Nanobody binding to Methanosarcinaceae MazF

The starting design was a 124-residue nanobody that lay against strands and neighbouring loops of a MazF protein from Methanosarcinaceae, mainly through CDR2 and CDR3. All structures and changes in binding described here came from computation, not experiment.

MazF target: MVHKGNIVIIPFPFTDNNNTKLRPAIAVSDQMRQDVILCQVTFRKPADNCAVWFSDSDLSEGALRQGSWIRVNKIFTMDSSNILKIIGTVHIKKQKEIQDKLLKLFL

Starting nanobody: QVQLVESVGGLVQPGDSLRLSCAASGPNFDDYTIAWFRQVPGKEREFVSHIITERFLIYADSVEGRFTISRDSAKRTVYLQMNTLAPEDTAAYYCAAFRLSEYGGEYTLVPQSWGQGTLVTVSS

A model of the two together, with the target as the first chain:
Amino acid sequence: MVHKGNIVIIPFPFTDNNNTKLRPAIAVSDQMRQDVILCQVTFRKPADNCAVWFSDSDLSEGALRQGSWIRVNKIFTMDSSNILKIIGTVHIKKQKEIQDKLLKLFL
Amino acid sequence: QVQLVESVGGLVQPGDSLRLSCAASGPNFDDYTIAWFRQVPGKEREFVSHIITERFLIYADSVEGRFTISRDSAKRTVYLQMNTLAPEDTAAYYCAAFRLSEYGGEYTLVPQSWGQGTLVTVSS
Repeated sequence: MVHKGNIVIIPFPFTDNNNTKLRPAIAVSDQMRQDVILCQVTFRKPADNCAVWFSDSDLSEGALRQGSWIRVNKIFTMDSSNILKIIGTVHIKKQKEIQDKLLKLFL
Repeated sequence: QVQLVESVGGLVQPGDSLRLSCAASGPNFDDYTIAWFRQVPGKEREFVSHIITERFLIYADSVEGRFTISRDSAKRTVYLQMNTLAPEDTAAYYCAAFRLSEYGGEYTLVPQSWGQGTLVTVSS
């Protein structure tokens, strides 16, 4: 079951020699039956100002090799059965920061 | 490292069905995804199917619609249901365990171990 703050790996279909493109994302909602709301995670700093930085020190569970950016403006719903793996969880303090940034998009 | 054992294959007639299983032993079964490959002697190993998540399944064009891959995590086993078998399906079938790998922000699945293989023969 997926919860707010979980960092997940999702498959993204790609037709390159049997390879599947995989992407990190973060849950910004708890699971709602089979659905979860995710934001994109990227290694490179986005050009916009709609991202939250996080690093290994922001994790309550799991580990990261490198810090990354949570893009609160890249939000989407996904069926949780498409999630390959939960690789970590961010601390409550970082979850609050993400929520605040997301809310600002609508103010 | 996970160890994989395929079920005994068999000799069948064209049009028959056969189910192969791939049983995993060792730690962290849930960290692996399981694929099937096959090989005709003298030819390169050919991709058959890969179960990546419950809803993300990949099939080679040559088997799509006839073969079905499934996973039973409680039994630590992946199945390949092969329907409407034809002589061209004759091969040694191998299961392989793949693991998530990360490098430079890129996530991929990479093979970690292989089963011993099992022979499936479809007579003419």

Numbering is sequential along each chain, and mutated residues are always the nanobody's. In CDR2, Thr53 and Phe56 covered MazF Pro11, and Arg55 formed a salt bridge with MazF Asp79. In CDR3, Leu100, Tyr107 and Leu109 shared a hydrophobic patch made of MazF Ile9, Leu22 and Pro24. The nanobody's Asp31 and Glu102 paired with MazF Lys85 and Arg65, respectively. Each candidate was made from, and compared with, the baseline, meaning the best design up to that point.

The first candidate carried Gly105→Lys, at a CDR3 glycine that grazed MazF Phe43. It was expected to be a far weaker binder, and no reliable pose emerged. The loop may need glycine's compactness or backbone freedom here.

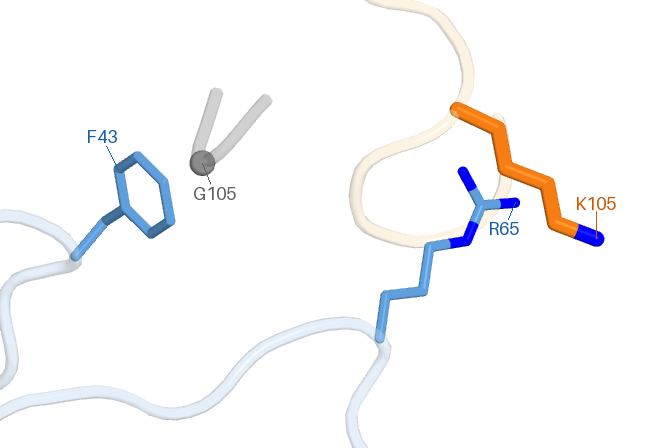
Gly105→Lys overlaid on the baseline pose near MazF Phe43 and Arg65, with the old residue gray, the new one orange and the target blue. Only one of the repeated predictions is pictured each time, with dashes for its possible hydrogen bonds; the text goes by what most predictions agree on, which may be fewer bonds.

Gly104→Ile changed the adjacent glycine, also just within reach of MazF Phe43. A weaker binder was expected, and its placement was uncertain. Isoleucine branches close to the backbone, which may suit this loop poorly.

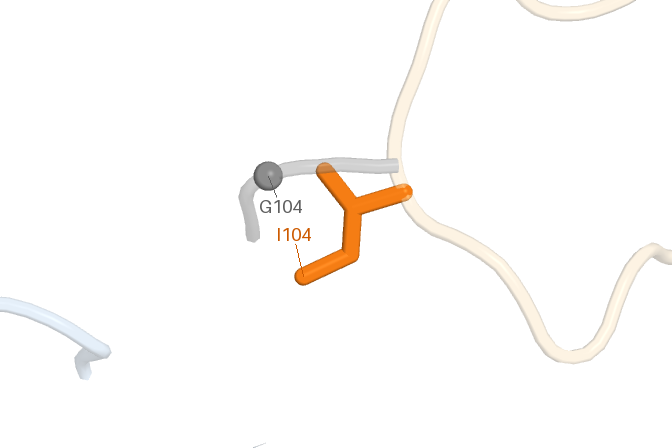
Gly104→Ile overlaid on the baseline pose, with no target residue near enough to draw.

Arg55→Tyr and Glu102→Asp altered the salt bridges to MazF Asp79 and Arg65. This candidate was expected to be a much weaker binder and had no dependable pose. Aspartate keeps its charge, whereas tyrosine cannot form a salt bridge, making position 55 the likelier cause.

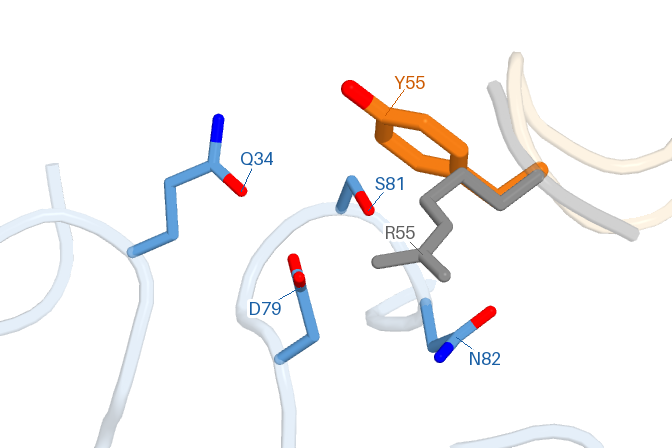
Arg55→Tyr overlaid on the baseline pose beside MazF Asp79, Ser81 and Asn82.

Thr53→Leu was paired with Phe56→Lys. The threonine had rested on MazF Pro11, Asn82 and Leu84 and hydrogen-bonded to the Ser81 backbone, while the phenylalanine lay on MazF Pro11 and Thr20. The expectation was a far weaker binder, with no clear pose. Either losing the hydroxyl or putting a charge against proline could have been responsible.

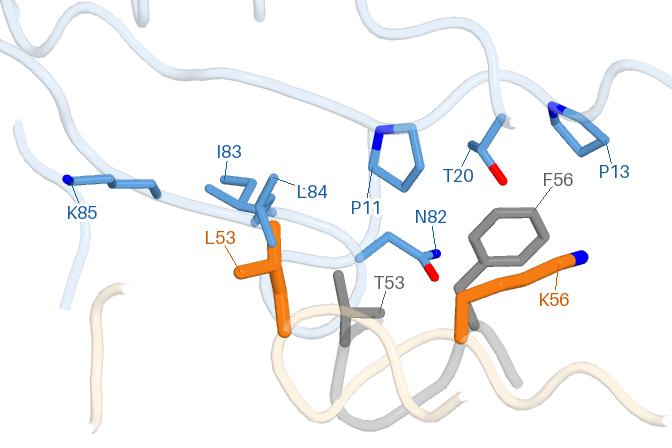
Thr53→Leu and Phe56→Lys overlaid on the baseline pose around MazF Pro11, Thr20, Asn82 and Leu84.

Phe56→Tyr added a hydroxyl to the ring lying on MazF Pro11 and Thr20. Expected to be a stronger binder, it became the baseline. Tyrosine kept both contacts, and the nanobody's Thr53 lost its hydrogen bond to MazF Ser81, so the contacts did not explain the gain.

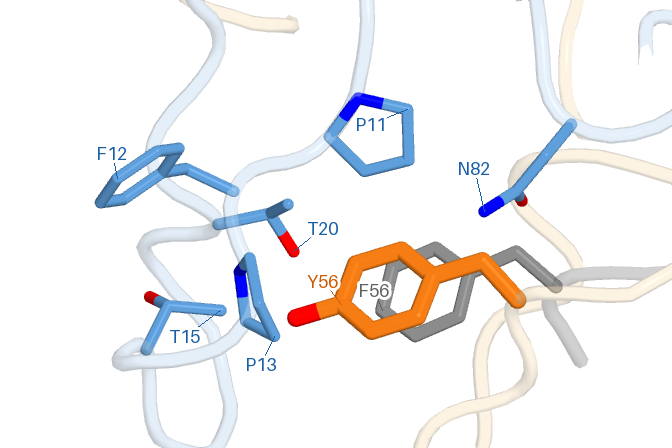
Phe56→Tyr beside MazF Pro11, Pro13 and Thr20.

Tyr56→Met replaced that ring, and Glu102→Phe replaced a side chain that now only brushed MazF Arg65 and Gln66. The pair was expected to give a weaker binder. Met56 held MazF Pro11 but lost Thr20. Phe102 settled against MazF Phe43 and Arg65, and the nanobody's Tyr107 gained packing and a hydrogen bond with MazF Leu64. Added contacts thus did not ensure a better prediction, and neither mutation could be singled out.

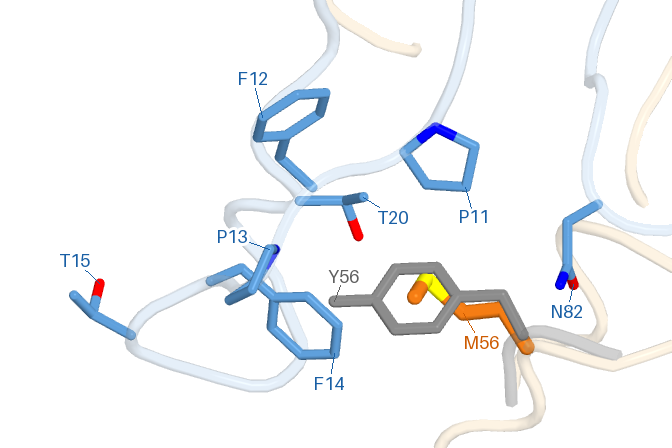
Tyr56→Met near MazF Pro11, Pro13 and Thr20.

Tyr56→Ala removed the ring from MazF Pro11 and Thr20, while Gly104→Tyr added one at the fringe of MazF Phe43 and Gln66. The candidate was expected to bind about as well as the baseline. Ala56 still reached MazF Pro11, Tyr104 stayed peripheral, and the nanobody's Arg55 gained contact with MazF Asn82. Unless the mutations offset each other, position 56 did not need a ring.

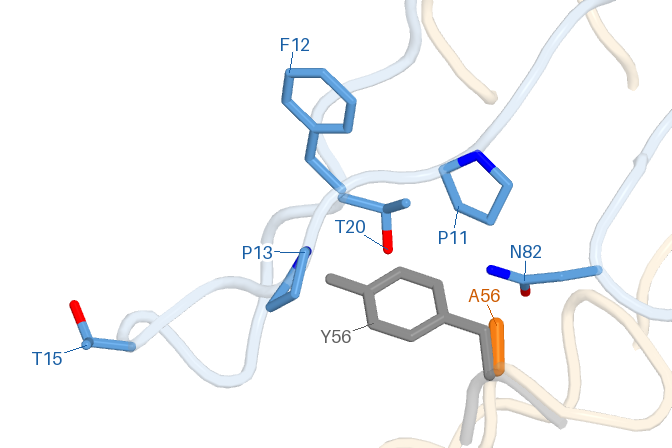
Tyr56→Ala near MazF Pro11 and Thr20.

Arg55→Tyr came next with Gly105→Ala. The arginine had contacted MazF Ser81 and paired with Asp79, and the glycine had skimmed MazF Phe43 and Gln66. A far weaker binder was expected, and no trustworthy pose was found. This again suggested a need for the salt bridge, though the glycine may also have mattered.

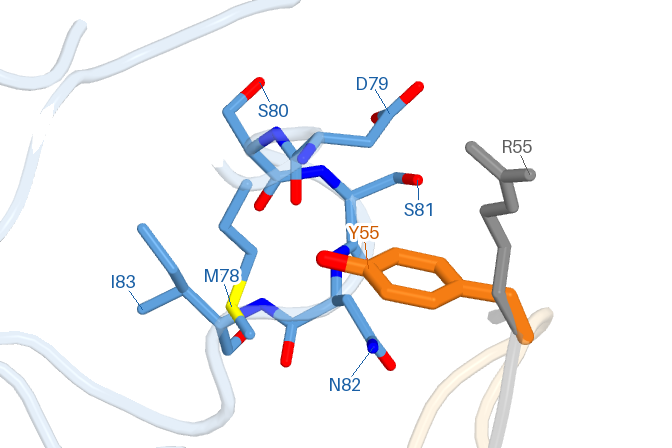
Arg55→Tyr overlaid on the baseline pose by MazF Asp79, Ser81 and Asn82.

Ile52→Tyr and Ile58→Ser changed two CDR2 residues, the first lightly touching MazF Thr20 and Leu84 and the second resting on Thr20. The result was expected to be a much weaker binder, without a settled pose. Tyrosine may have crowded the site, or serine may have left too little nonpolar surface.

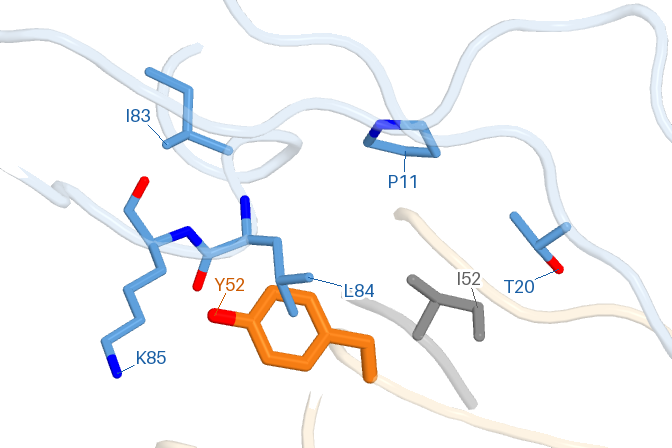
Ile52→Tyr overlaid on the baseline pose near MazF Pro11, Thr20 and Leu84.

Phe98→Gly removed a ring with no steady target contact, and Thr108→Arg enlarged a residue at the edge of MazF Leu22. This too was expected to be a far weaker binder, with an uncertain pose. Direct contacts explained little, but the phenylalanine may have supported the shape of CDR3.

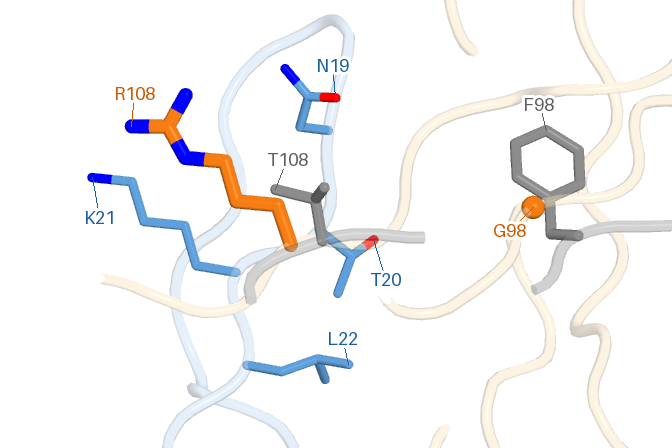
Thr108→Arg and Phe98→Gly, with MazF Thr20, Lys21 and Leu22.

Tyr56→Thr replaced the ring on MazF Pro11 and Thr20, alongside Tyr103→Asp at a position with no lasting target contact. The candidate was expected to be a stronger binder, and both mutations entered the baseline. Thr56 gave up MazF Thr20, kept Pro11 and hydrogen-bonded to Asn82, which the nanobody's Arg55 now also contacted. Threonine's methyl and hydroxyl plausibly suit this mixed surface, although Asp103, still away from the target, may have contributed.

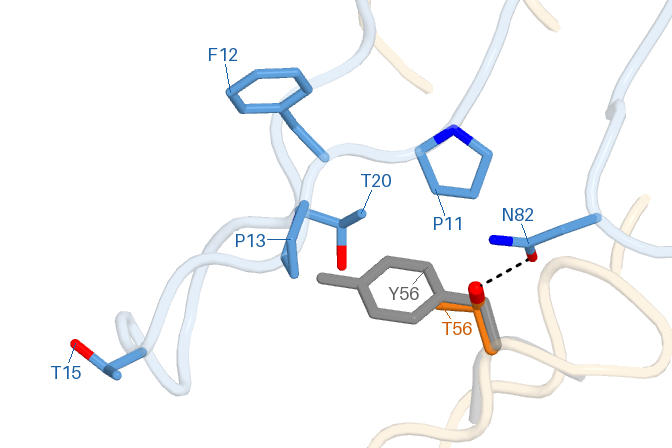
Tyr56→Thr among MazF Pro11, Thr20 and Asn82.

Glu102→Asn neutralized a residue that now lay against MazF Arg65, with a salt bridge and a hydrogen bond from its own backbone. Expected binding was essentially unchanged, and the baseline stayed. Asparagine kept the packing and the backbone bond, suggesting that the salt bridge added little.

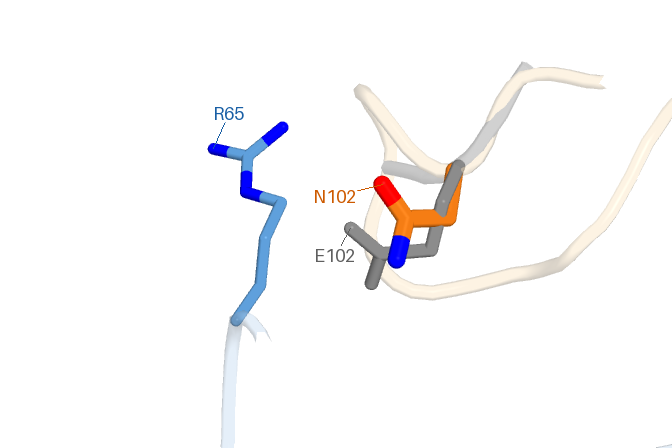
Glu102→Asn beside MazF Arg65.

Glu102→Tyr changed the same partner of MazF Arg65, together with Thr53→Trp, where threonine nestled against MazF Pro11, Asn82 and Leu84 and hydrogen-bonded to Asn82. A much weaker binder was expected, and it lacked a credible pose. Tryptophan was probably too large for threonine's niche, though its effect was not isolated.

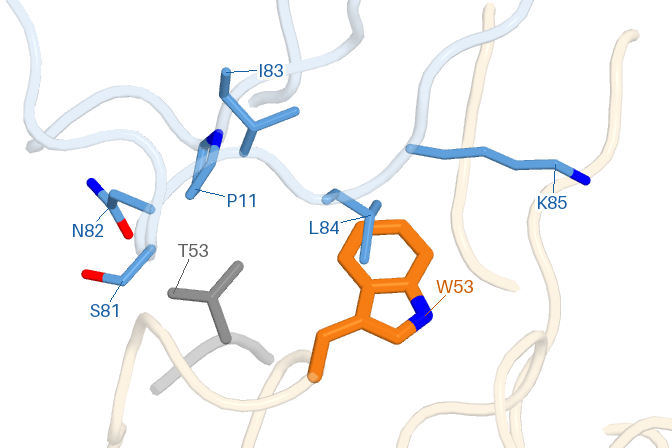
Thr53→Trp overlaid on the baseline pose among MazF Pro11, Asn82 and Leu84.

Asp31→Gly and Gly105→Leu altered two marginal contacts, the former with MazF Lys85 and the latter with MazF Phe43 and Gln66. The candidate was expected to be a far weaker binder and could not be placed reliably. This fitted a preference for glycine at 105, but losing the CDR1 acid could also have hurt.

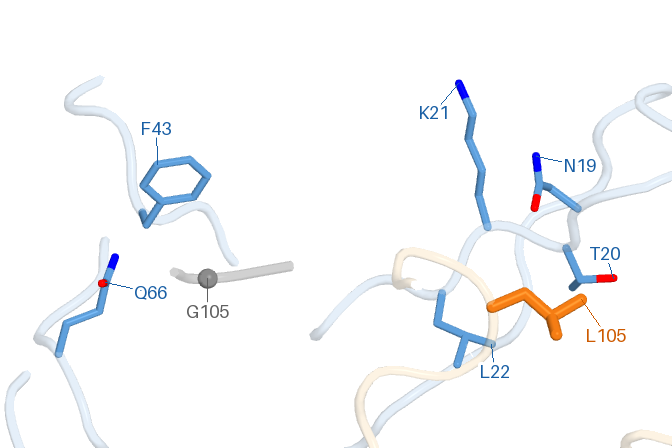
Gly105→Leu overlaid on the baseline pose near MazF Leu22, Phe43 and Gln66.

Glu102→Asn, at the contact with MazF Arg65, was then combined with Thr108→Lys, at the rim of MazF Leu22. The pair was expected to make neither a stronger nor a weaker binder. Asn102 hydrogen-bonded to the backbone of MazF Leu64 instead, and Lys108 remained marginal. Both positions seemed to accept these polar replacements.

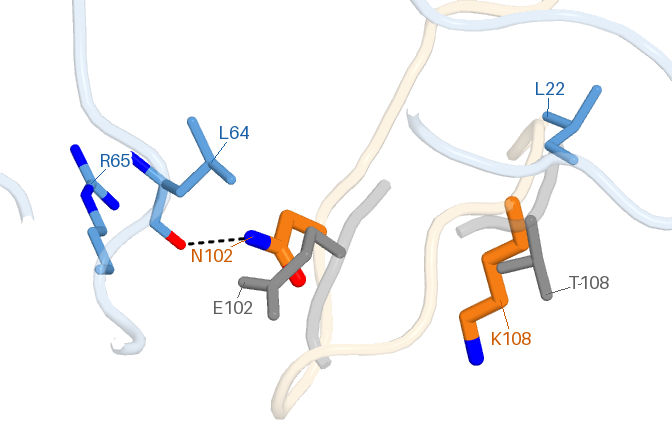
Glu102→Asn and Thr108→Lys with MazF Leu22, Leu64 and Arg65.

Glu54→Asp shortened a side chain resting on MazF Ser81, and Gly105→Arg replaced the glycine near MazF Phe43 and Gln66. This was expected to be a weaker binder. Asp54 barely reached MazF Ser81, and Arg105 gained no firm contact. Losing the glycine was a plausible cause, since every candidate without it fell behind.

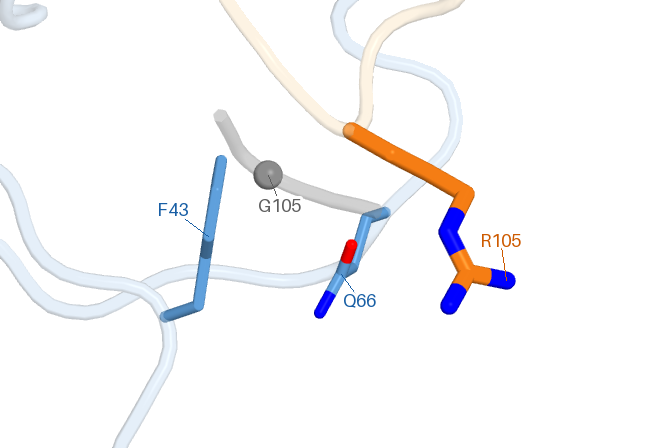
Gly105→Arg near MazF Phe43 and Gln66.

Asp31→Glu lengthened the acid that grazed MazF Lys85, while Tyr107→Phe took the hydroxyl off a ring lying on MazF Ile9, Pro24 and Ile87. A binder of similar strength was expected. Both residues kept the same contacts, suggesting that this hydrophobic patch needed the ring more than the hydroxyl.

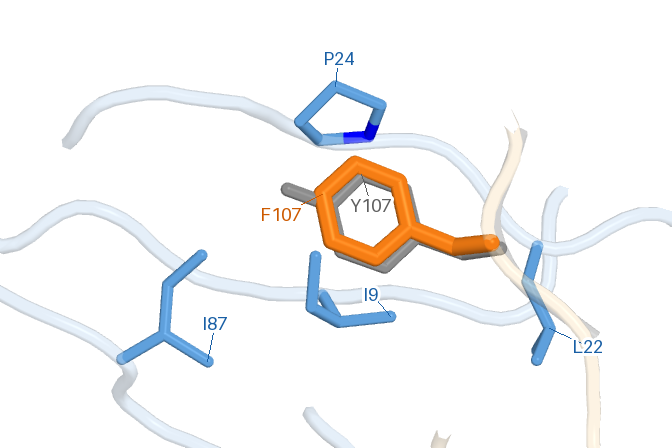
Tyr107→Phe among MazF Ile9, Leu22, Pro24 and Ile87.

Glu54→Ala trimmed the side chain on MazF Ser81, with Thr108→Lys again at the edge of MazF Leu22. The combination was expected to be a stronger binder and became the baseline. Both new residues touched those partners only lightly, so contacts did not account for the gain. Removing an acid from the vicinity of MazF Asp79 may have eased repulsion, but Ala54 was never tried alone.

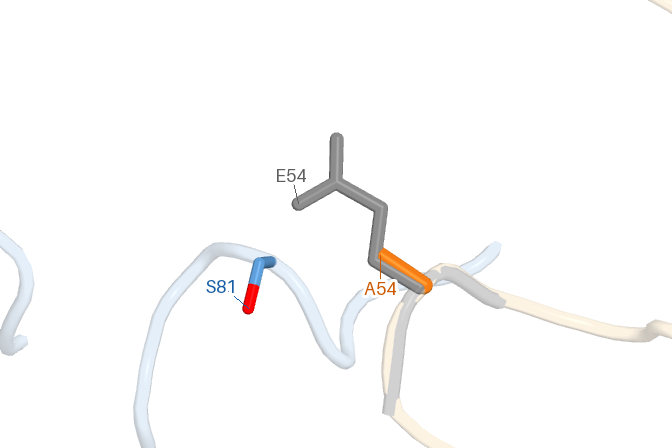
Glu54→Ala beside MazF Ser81.

Glu102→Ala removed the acid paired with MazF Arg65, and Gly104→Arg added bulk near MazF Phe43 and Gln66. Expected binding stayed about level, and neither mutation was kept. Ala102 had no steady contact, Arg104 only brushed MazF Gln66, and the nanobody's Tyr107 gained contact with MazF Leu22. The link to MazF Arg65 again appeared dispensable.

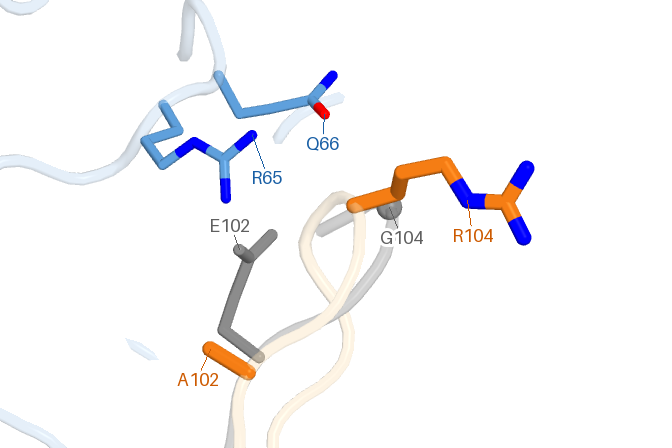
Gly104→Arg and Glu102→Ala near MazF Arg65 and Gln66.

The best design carried Glu54→Ala, Phe56→Thr (by way of tyrosine), Tyr103→Asp and Thr108→Lys. It was expected to be a far stronger binder than the start, although its modelled interface was only moderately certain.

Final nanobody: QVQLVESVGGLVQPGDSLRLSCAASGPNFDDYTIAWFRQVPGKEREFVSHIITARTLIYADSVEGRFTISRDSAKRTVYLQMNTLAPEDTAAYYCAAFRLSEDGGEYKLVPQSWGQGTLVTVSS

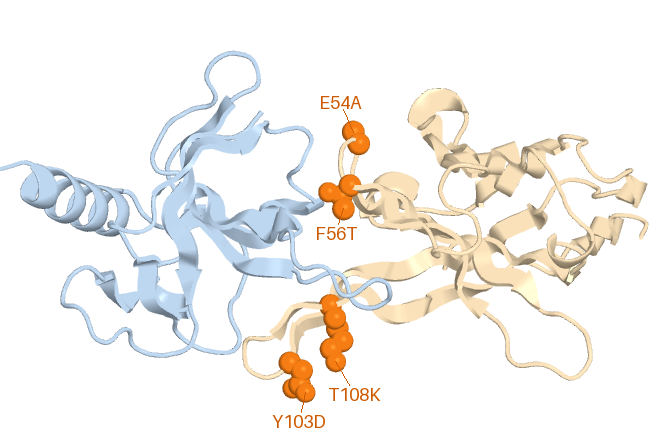
The final complex, with MazF pale blue, the nanobody pale orange and side chains that differ from the start as orange spheres.

Overall, the predictions favored a binder that covered two areas of MazF. In CDR2, they favored small hydroxyl-bearing threonines at 53 and 56, each resting on MazF Pro11 and hydrogen-bonding to Asn82, with Arg55 paired with MazF Asp79 and Ile52 against MazF Thr20. In CDR3, an aromatic ring at 107 lay on MazF Ile9, Pro24 and Ile87, flanked by Leu100 on MazF Ile9 and Lys85 and Leu109 on MazF Leu22. Those leucines were never varied.

The best design also had alanine at 54, aspartate at 103 and lysine at 108, though their separate contributions were unresolved, and the charge at 102 appeared optional. The predictions argued against replacing Gly105 or putting isoleucine at 104. On the evidence of paired mutations only, they also disfavored bulkier residues at 52 or 53 and the loss of Arg55 or Phe98.